# Greasy Strands Between Arginines: A Nanobody on a Ribonuclease P Protein

The target is the ribonuclease P protein component of Candidatus Legionella polyplacis, a partner of the RNA in the enzyme that trims precursor tRNAs. The site poses a mixed chemical problem. Apolar strand residues form a surface that wants to be covered, while arginines nearby want partners for their charge. A binder has to satisfy both at once.

Structures and outcomes here are computed, not measured: each verdict on binding reflects how favorably a structure prediction model scores that variant's interface. Whether any of these proteins really binds is unknown. Residues are numbered sequentially along each chain, not by an antibody scheme.

Target sequence: MYFFGKSRRIFKTKDFELVFRNSERMVVFCFILLFWKNLLGDTSRLGIVLSKRIIKKSCNRNNIKRLIKETFRLITFINNLDIVILVNAKIVGLSNQCVIYILNDVWKKIQKINI

Starting nanobody: EVQLVESGGGLVEAGGSLRLSCVASGLTFSDYNMAWFRQVPGQEREFVSHIYSIESFPYYADSVKGRFTISRDNAKNAMYLQMNELKPDDTAVYYCAAVDDRNYDVENPSEVDFWGQGTQVTVSS

This is the structural model for those sequences.
Amino acid sequence: MYFFGKSRRIFKTKDFELVFRNSERMVVFCFILLFWKNLLGDTSRLGIVLSKRIIKKSCNRNNIKRLIKETFRLITFINNLDIVILVNAKIVGLSNQCVIYILNDVWKKIQKINI
Amino acid sequence: EVQLVESGGGLVEAGGSLRLSCVASGLTFSDYNMAWFRQVPGQEREFVSHIYSIESFPYYADSVKGRFTISRDNAKNAMYLQMNELKPDDTAVYYCAAVDDRNYDVENPSEVDFWGQGTQVTVSS
């Protein structure tokens, strides 16, 4: 069973900072992935960084966040990771289909990581 | 005109400390991710550390983790690098770099929007 509750989210500032400080990094087109081993939990967690300077309208930001969450919740990881996904300005003008394609490639690469 | 001016470089013995500063003008400092790079003659510029505009989140190259501390002060348009436990391998010209905060690929020198002129750090054994 795959779901996306609070236990699967990073939302506290200090948890974000730990990932930013300690992470390994991967760049996949419009996404920068920061990931670090989750020593305290029993599942991988996701934090999303998407600035309103990149996408001004909140409905459009929420659409992108939804695509990220929907594709993430379906993934089984080899190791429990804390993952922060940073959304670059290169996302502007991409269709939902293109974004989903890139995200599936992102998760395929990250789910195989053994750190 | 955008200017990034580094200071605080110099000669120090191994194990010593230096504090680098970068003062920016001609830009809205809070809209930039800031970084330090370093370069030894004949080599490419090497990423050292960056600090995102978002929450001033820092990040460090493995070679400097635990020894260097990056910080920023948006009110002073300044970024700092506290360098402790310096080694001869840290000898280089250190450059301040600014990347628009809509670009999170701050470790890639080709993504840098503005460079400083550099400050020499020399660590003697």

On the target, Ile32, Leu34, Val49, Leu86 and Val87 supply much of the apolar surface, with Phe20 on a neighboring helix and Arg25 and Arg53 as the main charges. In the starting model, the binder's Phe57 (CDR2) lies against Phe20 and its surroundings, Tyr104 (CDR3) covers the strands, and Asp100, Asp101 and Glu107 (all CDR3) form salt bridges with the arginines. This design is the first baseline; each variant changes the current baseline, which moves only when a variant is predicted to improve on it.

## 1. Tyr59Leu

Tyr59, in CDR2, packs against the target's Arg25, and its side chain hydrogen-bonds to the backbone of Ser23. The replacement is leucine, which is apolar and has no ring.

This variant is predicted to be harmful, and the baseline stays. The model settles on no clear binding arrangement, so new contacts cannot be read. A likely reason is that leucine cannot make the polar contact with Ser23.

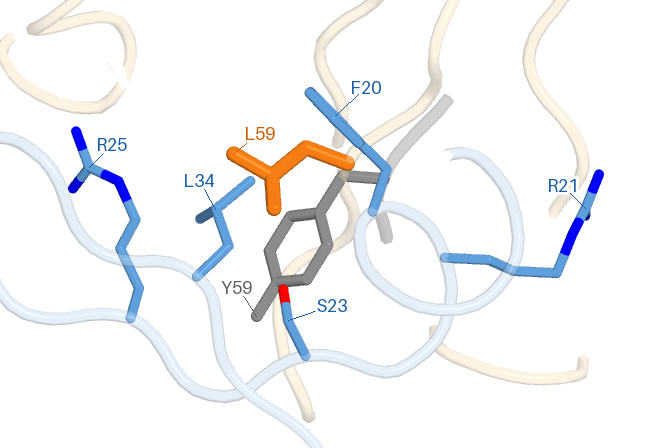
Tyr59Leu, with the old side chain in gray, the new one in orange and the target's Phe20, Arg21, Ser23, Arg25 and Leu34 in blue. Dashes in these pictures mark polar contacts in a single prediction; only those that persist from model to model count as bonds in the text.

## 2. Tyr59Phe

The same tyrosine now becomes phenylalanine, which keeps the ring and removes only the hydroxyl.

Harm is predicted here too, and the baseline is unchanged. The pose is again uncertain. Since the ring alone does not rescue the variant, the hydroxyl probably matters in this design.

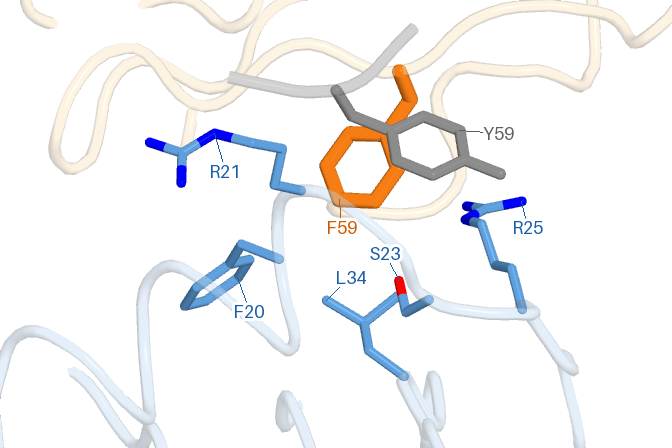
Tyr59Phe beside the target's Phe20, Arg21, Ser23, Arg25 and Leu34.

## 3. Asp31Pro, Tyr52Asp and Ile54Leu

Three replacements come together. Asp31 (CDR1) packs on the target's Arg53. Tyr52 (CDR2) packs on Phe20, and its side chain hydrogen-bonds to Arg25. Ile54 (CDR2) makes only slight contact with Val49.

The combination is predicted to be strongly harmful and is dropped. No reliable arrangement emerges. Losing the aromatic ring of Tyr52 may contribute, but the three effects cannot be separated.

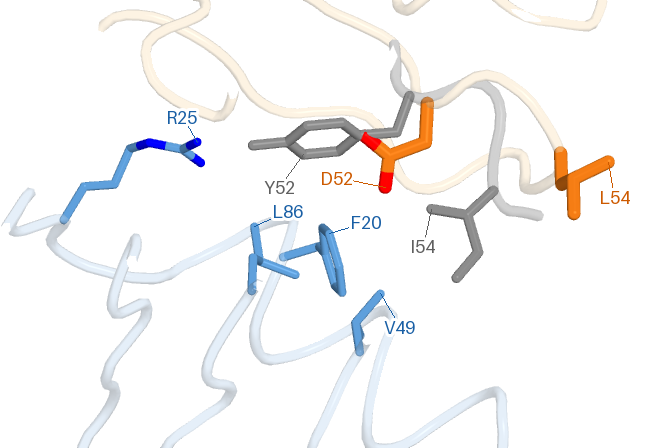
Tyr52Asp and Ile54Leu laid onto the earlier design's pose, near the target's Phe20, Arg25, Val49 and Leu86.

## 4. Glu55Leu and Asp100Tyr

Glu55 (CDR2) packs on the target's Thr13, and Asp100 (CDR3) forms a salt bridge with Arg53. Both acidic side chains are replaced, one by an aliphatic residue and the other by an aromatic one.

The pair is predicted to be harmful, so both acids stay in the baseline. The model gives no dependable pose. Removing a negative charge that faces Arg53 is a plausible cause, though Glu55Leu could share the blame.

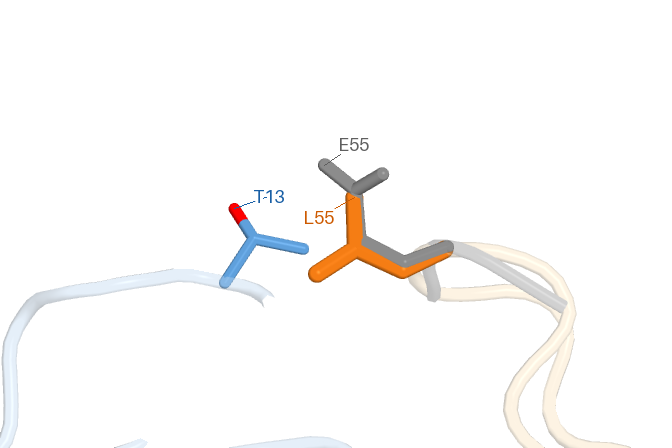
Glu55Leu laid onto the earlier design's pose, with the target's Thr13.

## 5. Pro58Thr

Pro58, in CDR2, grazes the target's Glu17, Phe20 and Arg21. Threonine is similar in size but brings a hydroxyl.

The replacement is predicted to be helpful, and Thr58 enters the baseline. Yet its own contacts remain slight, now with Phe20 and Arg21 only, and neighboring Tyr59 loses its packing on Arg25. The contacts do not explain the gain.

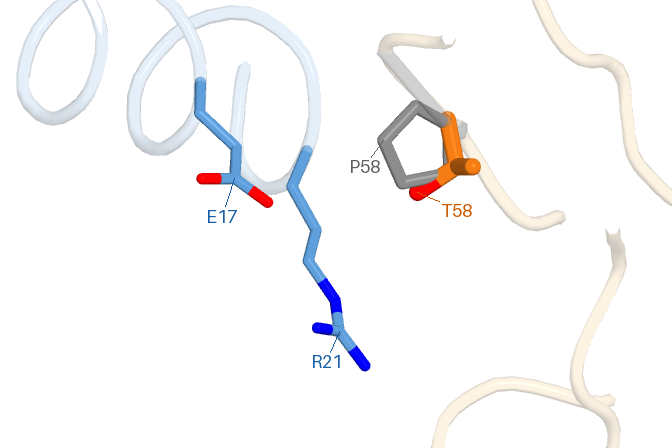
Pro58Thr near the target's Glu17 and Arg21.

## 6. Asp31Tyr, Glu107Trp and Glu111Asn

Asp31 packs on the target's Arg53. Glu107 packs on Arg25 and forms a salt bridge with it, while Glu111, also in CDR3, lightly touches Lys90. All three acids are replaced, by tyrosine, tryptophan and asparagine.

Together they are predicted to be helpful, and all three are carried forward. Tyr31 still packs on Arg53, Trp107 packs on Arg25 and Leu34, and Asn111 has no steady contact. A backbone hydrogen bond from Tyr104 to Arg25 disappears. Trp107 may repay the lost salt bridge with its large apolar surface, but no single replacement can claim the credit.

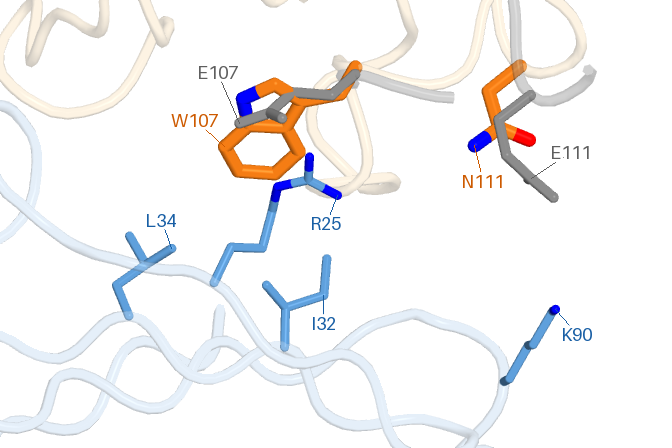
Glu107Trp and Glu111Asn with the target's Arg25, Ile32, Leu34 and Lys90.

## 7. Tyr104Leu

Tyr104, in CDR3, packs on the target's Val49, Leu86 and Val87, and its backbone hydrogen-bonds to Asn88. Leucine keeps the apolar character but is smaller.

In this setting the variant is predicted to be harmful, and Tyr104 stays. Leu104 keeps the backbone hydrogen bond and packs on Leu86 and Asn88, but not on Val49 or Val87. Phe57 also loses its packing on Thr13. The smaller side chain probably covers too little of the strands here.

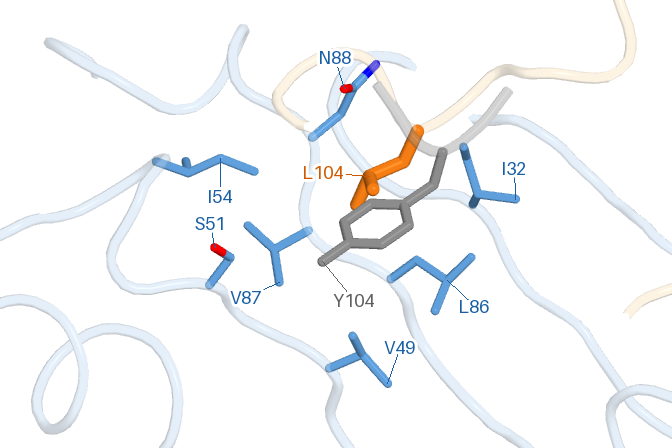
Tyr104Leu over the target's Ile32, Val49, Ser51, Ile54, Leu86, Val87 and Asn88.

## 8. Tyr31Ile, Arg102Glu and Asp105Tyr

Tyr31 packs on the target's Arg53. Arg102 (CDR3) lies against Arg53 and Ile54 despite the like charge, and shares a backbone-to-backbone hydrogen bond with Ala89. Asp105 (CDR3) packs on Ile32.

Strong harm is predicted for this trio, and the baseline holds. The interface is not modelled with confidence. With three positions altered at once, the cause stays open.

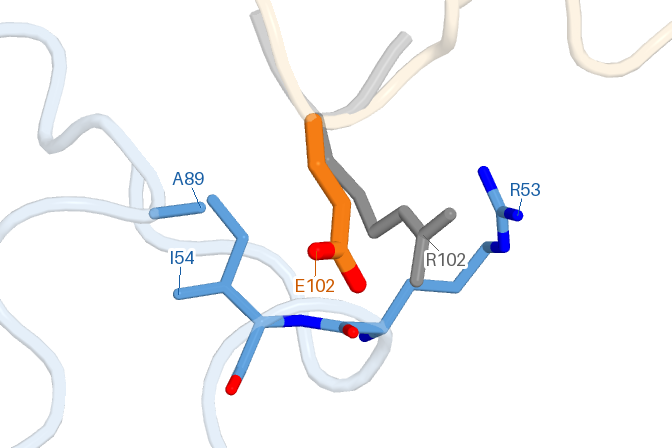
Arg102Glu laid onto the earlier design's pose, near the target's Arg53, Ile54 and Ala89.

## 9. Phe57Ile

Phe57, in CDR2, packs on the target's Thr13, Phe16, Glu17 and Phe20. Isoleucine is apolar too, but more compact and not aromatic.

This replacement is predicted to be helpful, and Ile57 joins the baseline. Ile57 itself touches only Phe20, but its neighbors shift: Tyr52 moves its packing from Phe20 to Leu86, Ile54 packs on Ser51, and the Thr58 side chain hydrogen-bonds to the backbone of Phe20. Tyr59 loses its hydrogen bond to Ser23, and Tyr104 its packing on Val49. The smaller side chain may let CDR2 settle differently.

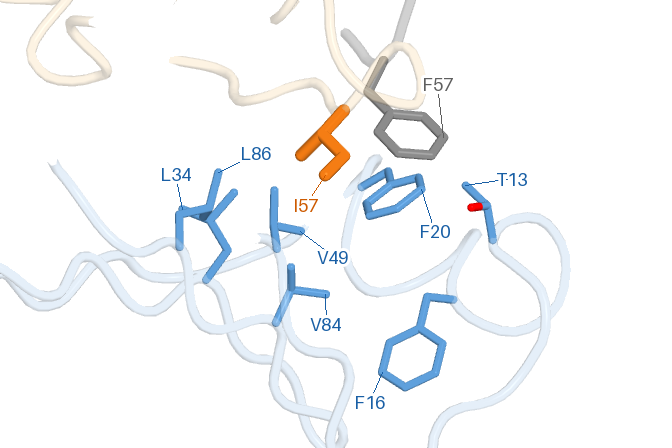
Phe57Ile near the target's Thr13, Phe16, Phe20, Leu34, Val49, Val84 and Leu86.

## 10. Asn103Asp and Tyr104Leu

Leucine returns at position 104, now alongside Ile57 and with a second replacement next door. Asn103 has no steady target contact. Tyr104 packs on the target's Ile32, Ile54, Leu86, Val87 and Asn88.

The pair is predicted to be helpful, and both replacements are carried forward. Leu104 keeps Ile32, Ile54 and Asn88, Asp103 still touches nothing steadily, and Ile57 gains packing on Val49. Leucine now looks tolerable, but whether Asp103 or the altered CDR2 makes the difference is unresolved.

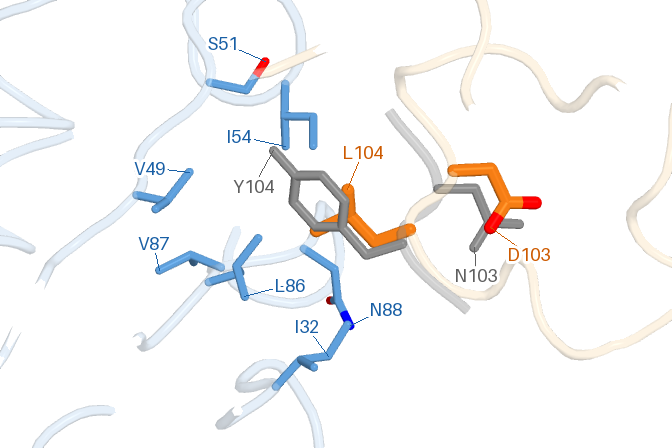
Asn103Asp and Tyr104Leu near the target's Ile32, Val49, Ser51, Ile54, Leu86, Val87 and Asn88.

## 11. Ile57Tyr

Ile57 now packs on the target's Met1, Phe20 and Val49. Tyrosine puts an aromatic ring back at this position, with a hydroxyl added.

The variant is predicted to be strongly harmful, and Ile57 remains. Tyr57 packs on Phe16, Glu17 and Phe20, much as the original phenylalanine did. Glu55 loses its contacts with Met1, and Thr58 its hydrogen bond to Phe20, although the Leu104 backbone gains one to Asn88. A bulky ring probably fits this spot less well than a compact aliphatic chain.

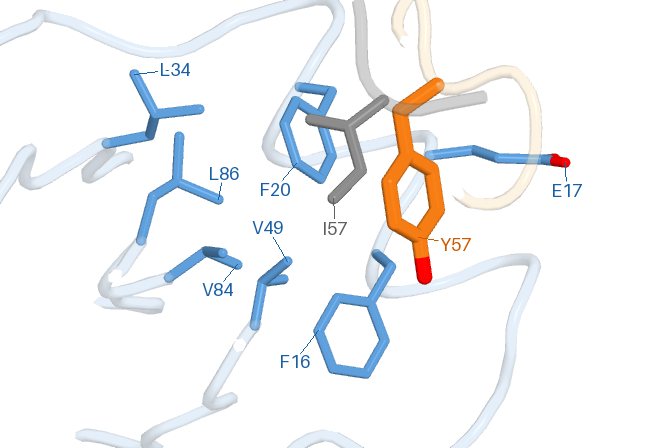
Ile57Tyr with the target's Phe16, Glu17, Phe20, Leu34, Val49, Val84 and Leu86.

## 12. Arg102Asp

Arg102 packs on the target's Arg53 and Ile54, with its charge close to that of Arg53. Aspartate reverses the charge and shortens the side chain.

On charge alone this might look attractive, yet it is predicted to be strongly harmful, and Arg102 stays. The pose is unclear. Aspartate is probably too short to replace the arginine's packing.

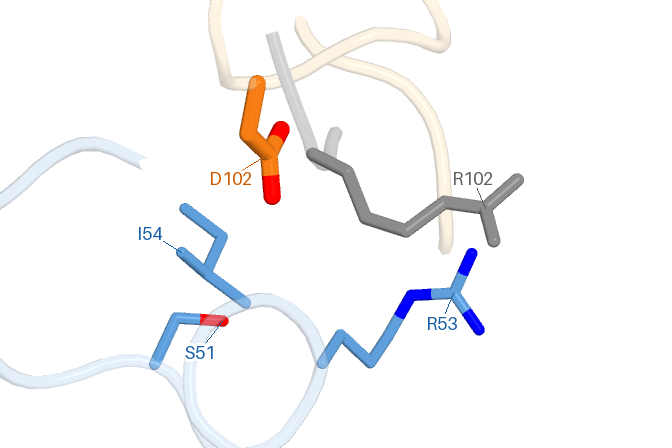
Arg102Asp laid onto the earlier design's pose, near the target's Ser51, Arg53 and Ile54.

## 13. Leu104Phe and Trp107Glu

Leu104 packs on the target's Ile32, Ile54 and Asn88, and Trp107 on Arg25, Val27 and Ile32. One replacement restores a ring, the other the original acid.

Strong harm is predicted, and neither is kept. Phe104 reaches Ile32, Leu86 and Val87, and its backbone hydrogen-bonds to Asn88. Glu107 and Asp105 both form salt bridges with Arg25. Against these gains, Glu55 and Ile57 lose their contacts with Met1. Extra salt bridges evidently do not guarantee a better prediction; which replacement does the damage is unknown.

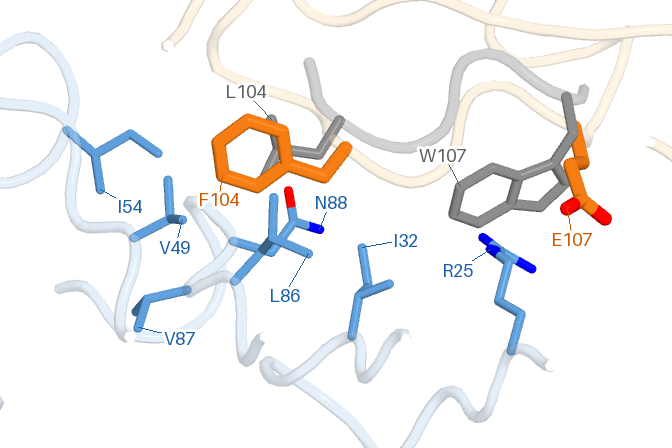
Leu104Phe and Trp107Glu near the target's Arg25, Ile32, Val49, Ile54, Leu86, Val87 and Asn88.

## 14. Tyr52Asn

Tyr52 packs on the target's Leu86. Asparagine is smaller, polar and not aromatic.

The predicted effect is strongly harmful, so Tyr52 stays. No firm arrangement is modelled. Asparagine likely makes a poor apolar partner for Leu86.

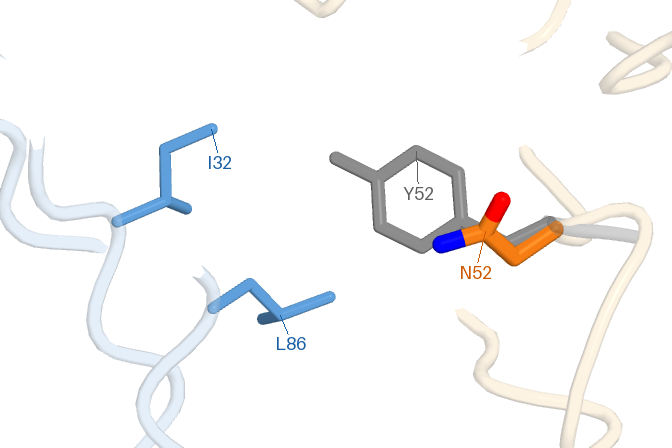
Tyr52Asn laid onto the earlier design's pose, beside the target's Ile32 and Leu86.

## 15. Tyr31Phe and Asp100Glu

Tyr31 packs on the target's Arg53, which Asp100 now only grazes. Both replacements are conservative: one removes a hydroxyl, the other lengthens an acid.

Even so, the pair is predicted to be strongly harmful, and the baseline is kept. The model offers no trustworthy pose, and the known contacts do not explain so large an effect.

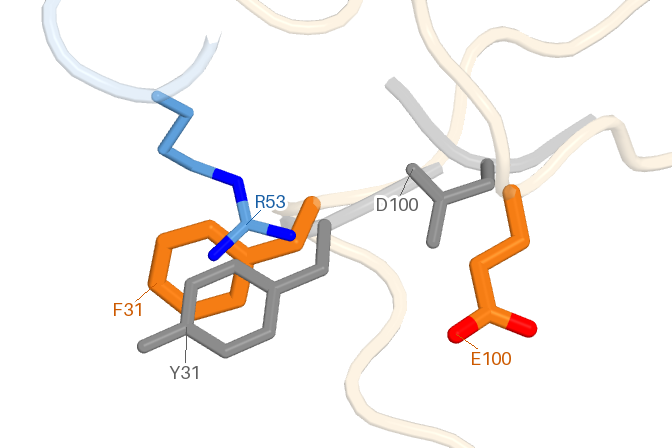
Tyr31Phe and Asp100Glu laid onto the earlier design's pose, near the target's Arg53.

## 16. Ile54Arg

The binder's Ile54 packs on the target's Val49 and Ser51. Arginine is longer and positively charged.

This too is predicted to be strongly harmful, and Ile54 stays. Arg54 only brushes Val49. Glu55 loses Met1, Leu104 loses the target's Ile54, and Asp62 comes near the like-charged Glu24. A new side-chain hydrogen bond from Thr69 to Arg21 does not compensate. A charged group is probably a poor match for Val49.

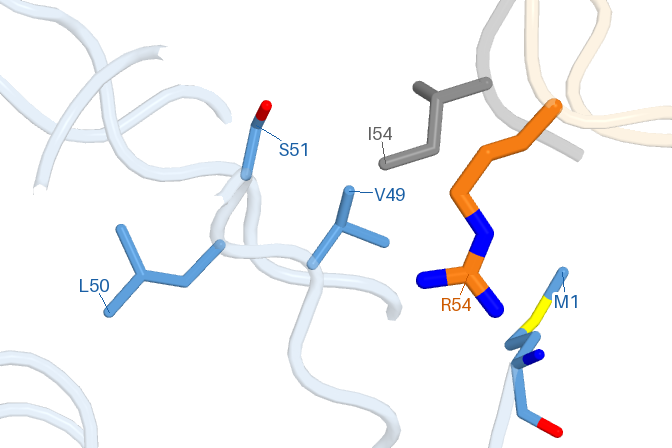
Ile54Arg with the target's Met1, Val49, Leu50 and Ser51.

## 17. Thr58Val and Tyr59Asp

The Thr58 side chain hydrogen-bonds to the backbone of the target's Phe20. Tyr59 packs on Glu24, Arg25 and Leu34. Valine removes a hydroxyl, and aspartate swaps a ring for a small acid.

The combination is predicted to be strongly harmful, and the baseline stands. No clear pose results. Valine cannot make the threonine's hydrogen bond and aspartate offers little apolar surface, but their shares cannot be divided.

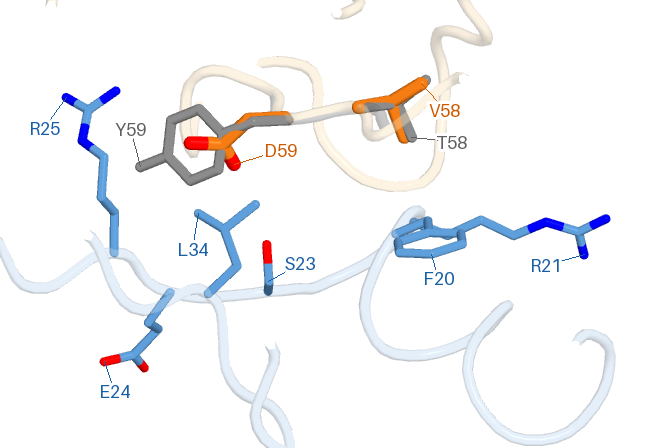
Thr58Val and Tyr59Asp laid onto the earlier design's pose, near the target's Phe20, Arg21, Ser23, Glu24, Arg25 and Leu34.

## The resulting design

The most favorable prediction belongs to the variant that introduced Asp103 and Leu104. It also carries Tyr31, Ile57, Thr58, Trp107 and Asn111, and is predicted to be far better than the starting nanobody, with a confidently modelled interface.

Final design: EVQLVESGGGLVEAGGSLRLSCVASGLTFSYYNMAWFRQVPGQEREFVSHIYSIESITYYADSVKGRFTISRDNAKNAMYLQMNELKPDDTAVYYCAAVDDRDLDVWNPSNVDFWGQGTQVTVSS

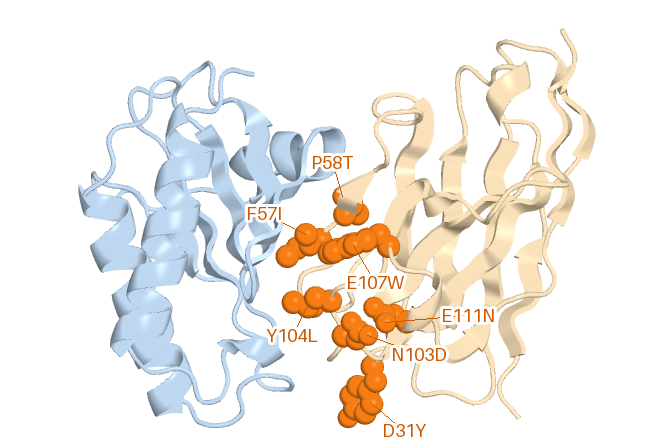
The whole final complex, with the target in pale blue, the binder in pale orange and the side chains that differ from the start as orange spheres.

## What this target wants from a binder

The predictions favor a CDR2 that is apolar, compact and selectively polar. Position 57 gives the clearest lesson: isoleucine is preferred to either aromatic residue tried, and it packs on Met1, Phe20 and Val49. Position 54 should stay aliphatic beside Val49 and Ser51, without a charge. Position 52 wants its tyrosine against Leu86. Tyrosine also suits position 59, where leucine and phenylalanine each fail alone, though its contacts shift as the design changes. Threonine at 58 is favored over proline, and its later hydrogen bond to Phe20 is a plausible asset.

In CDR3, Arg102 is worth keeping for its packing on Arg53 and Ile54, despite the like charge. Asp101 holds a salt bridge with Arg53 in both the first and final models, but was never varied. Trp107, covering Arg25, Val27 and Ile32, and Tyr31, on Arg53, look favorable, although both were only changed in company. Position 104 needs an apolar side chain whose best size depends on its surroundings: leucine is predicted to be harmful in one setting and part of a helpful pair in another.

What to avoid is a bulky ring at 57, a charge at 54, an acid at 102 and the loss of the tyrosine at 52 or 59. Matching charges to the arginines is not enough; the predictions favor keeping the apolar surface covered as well.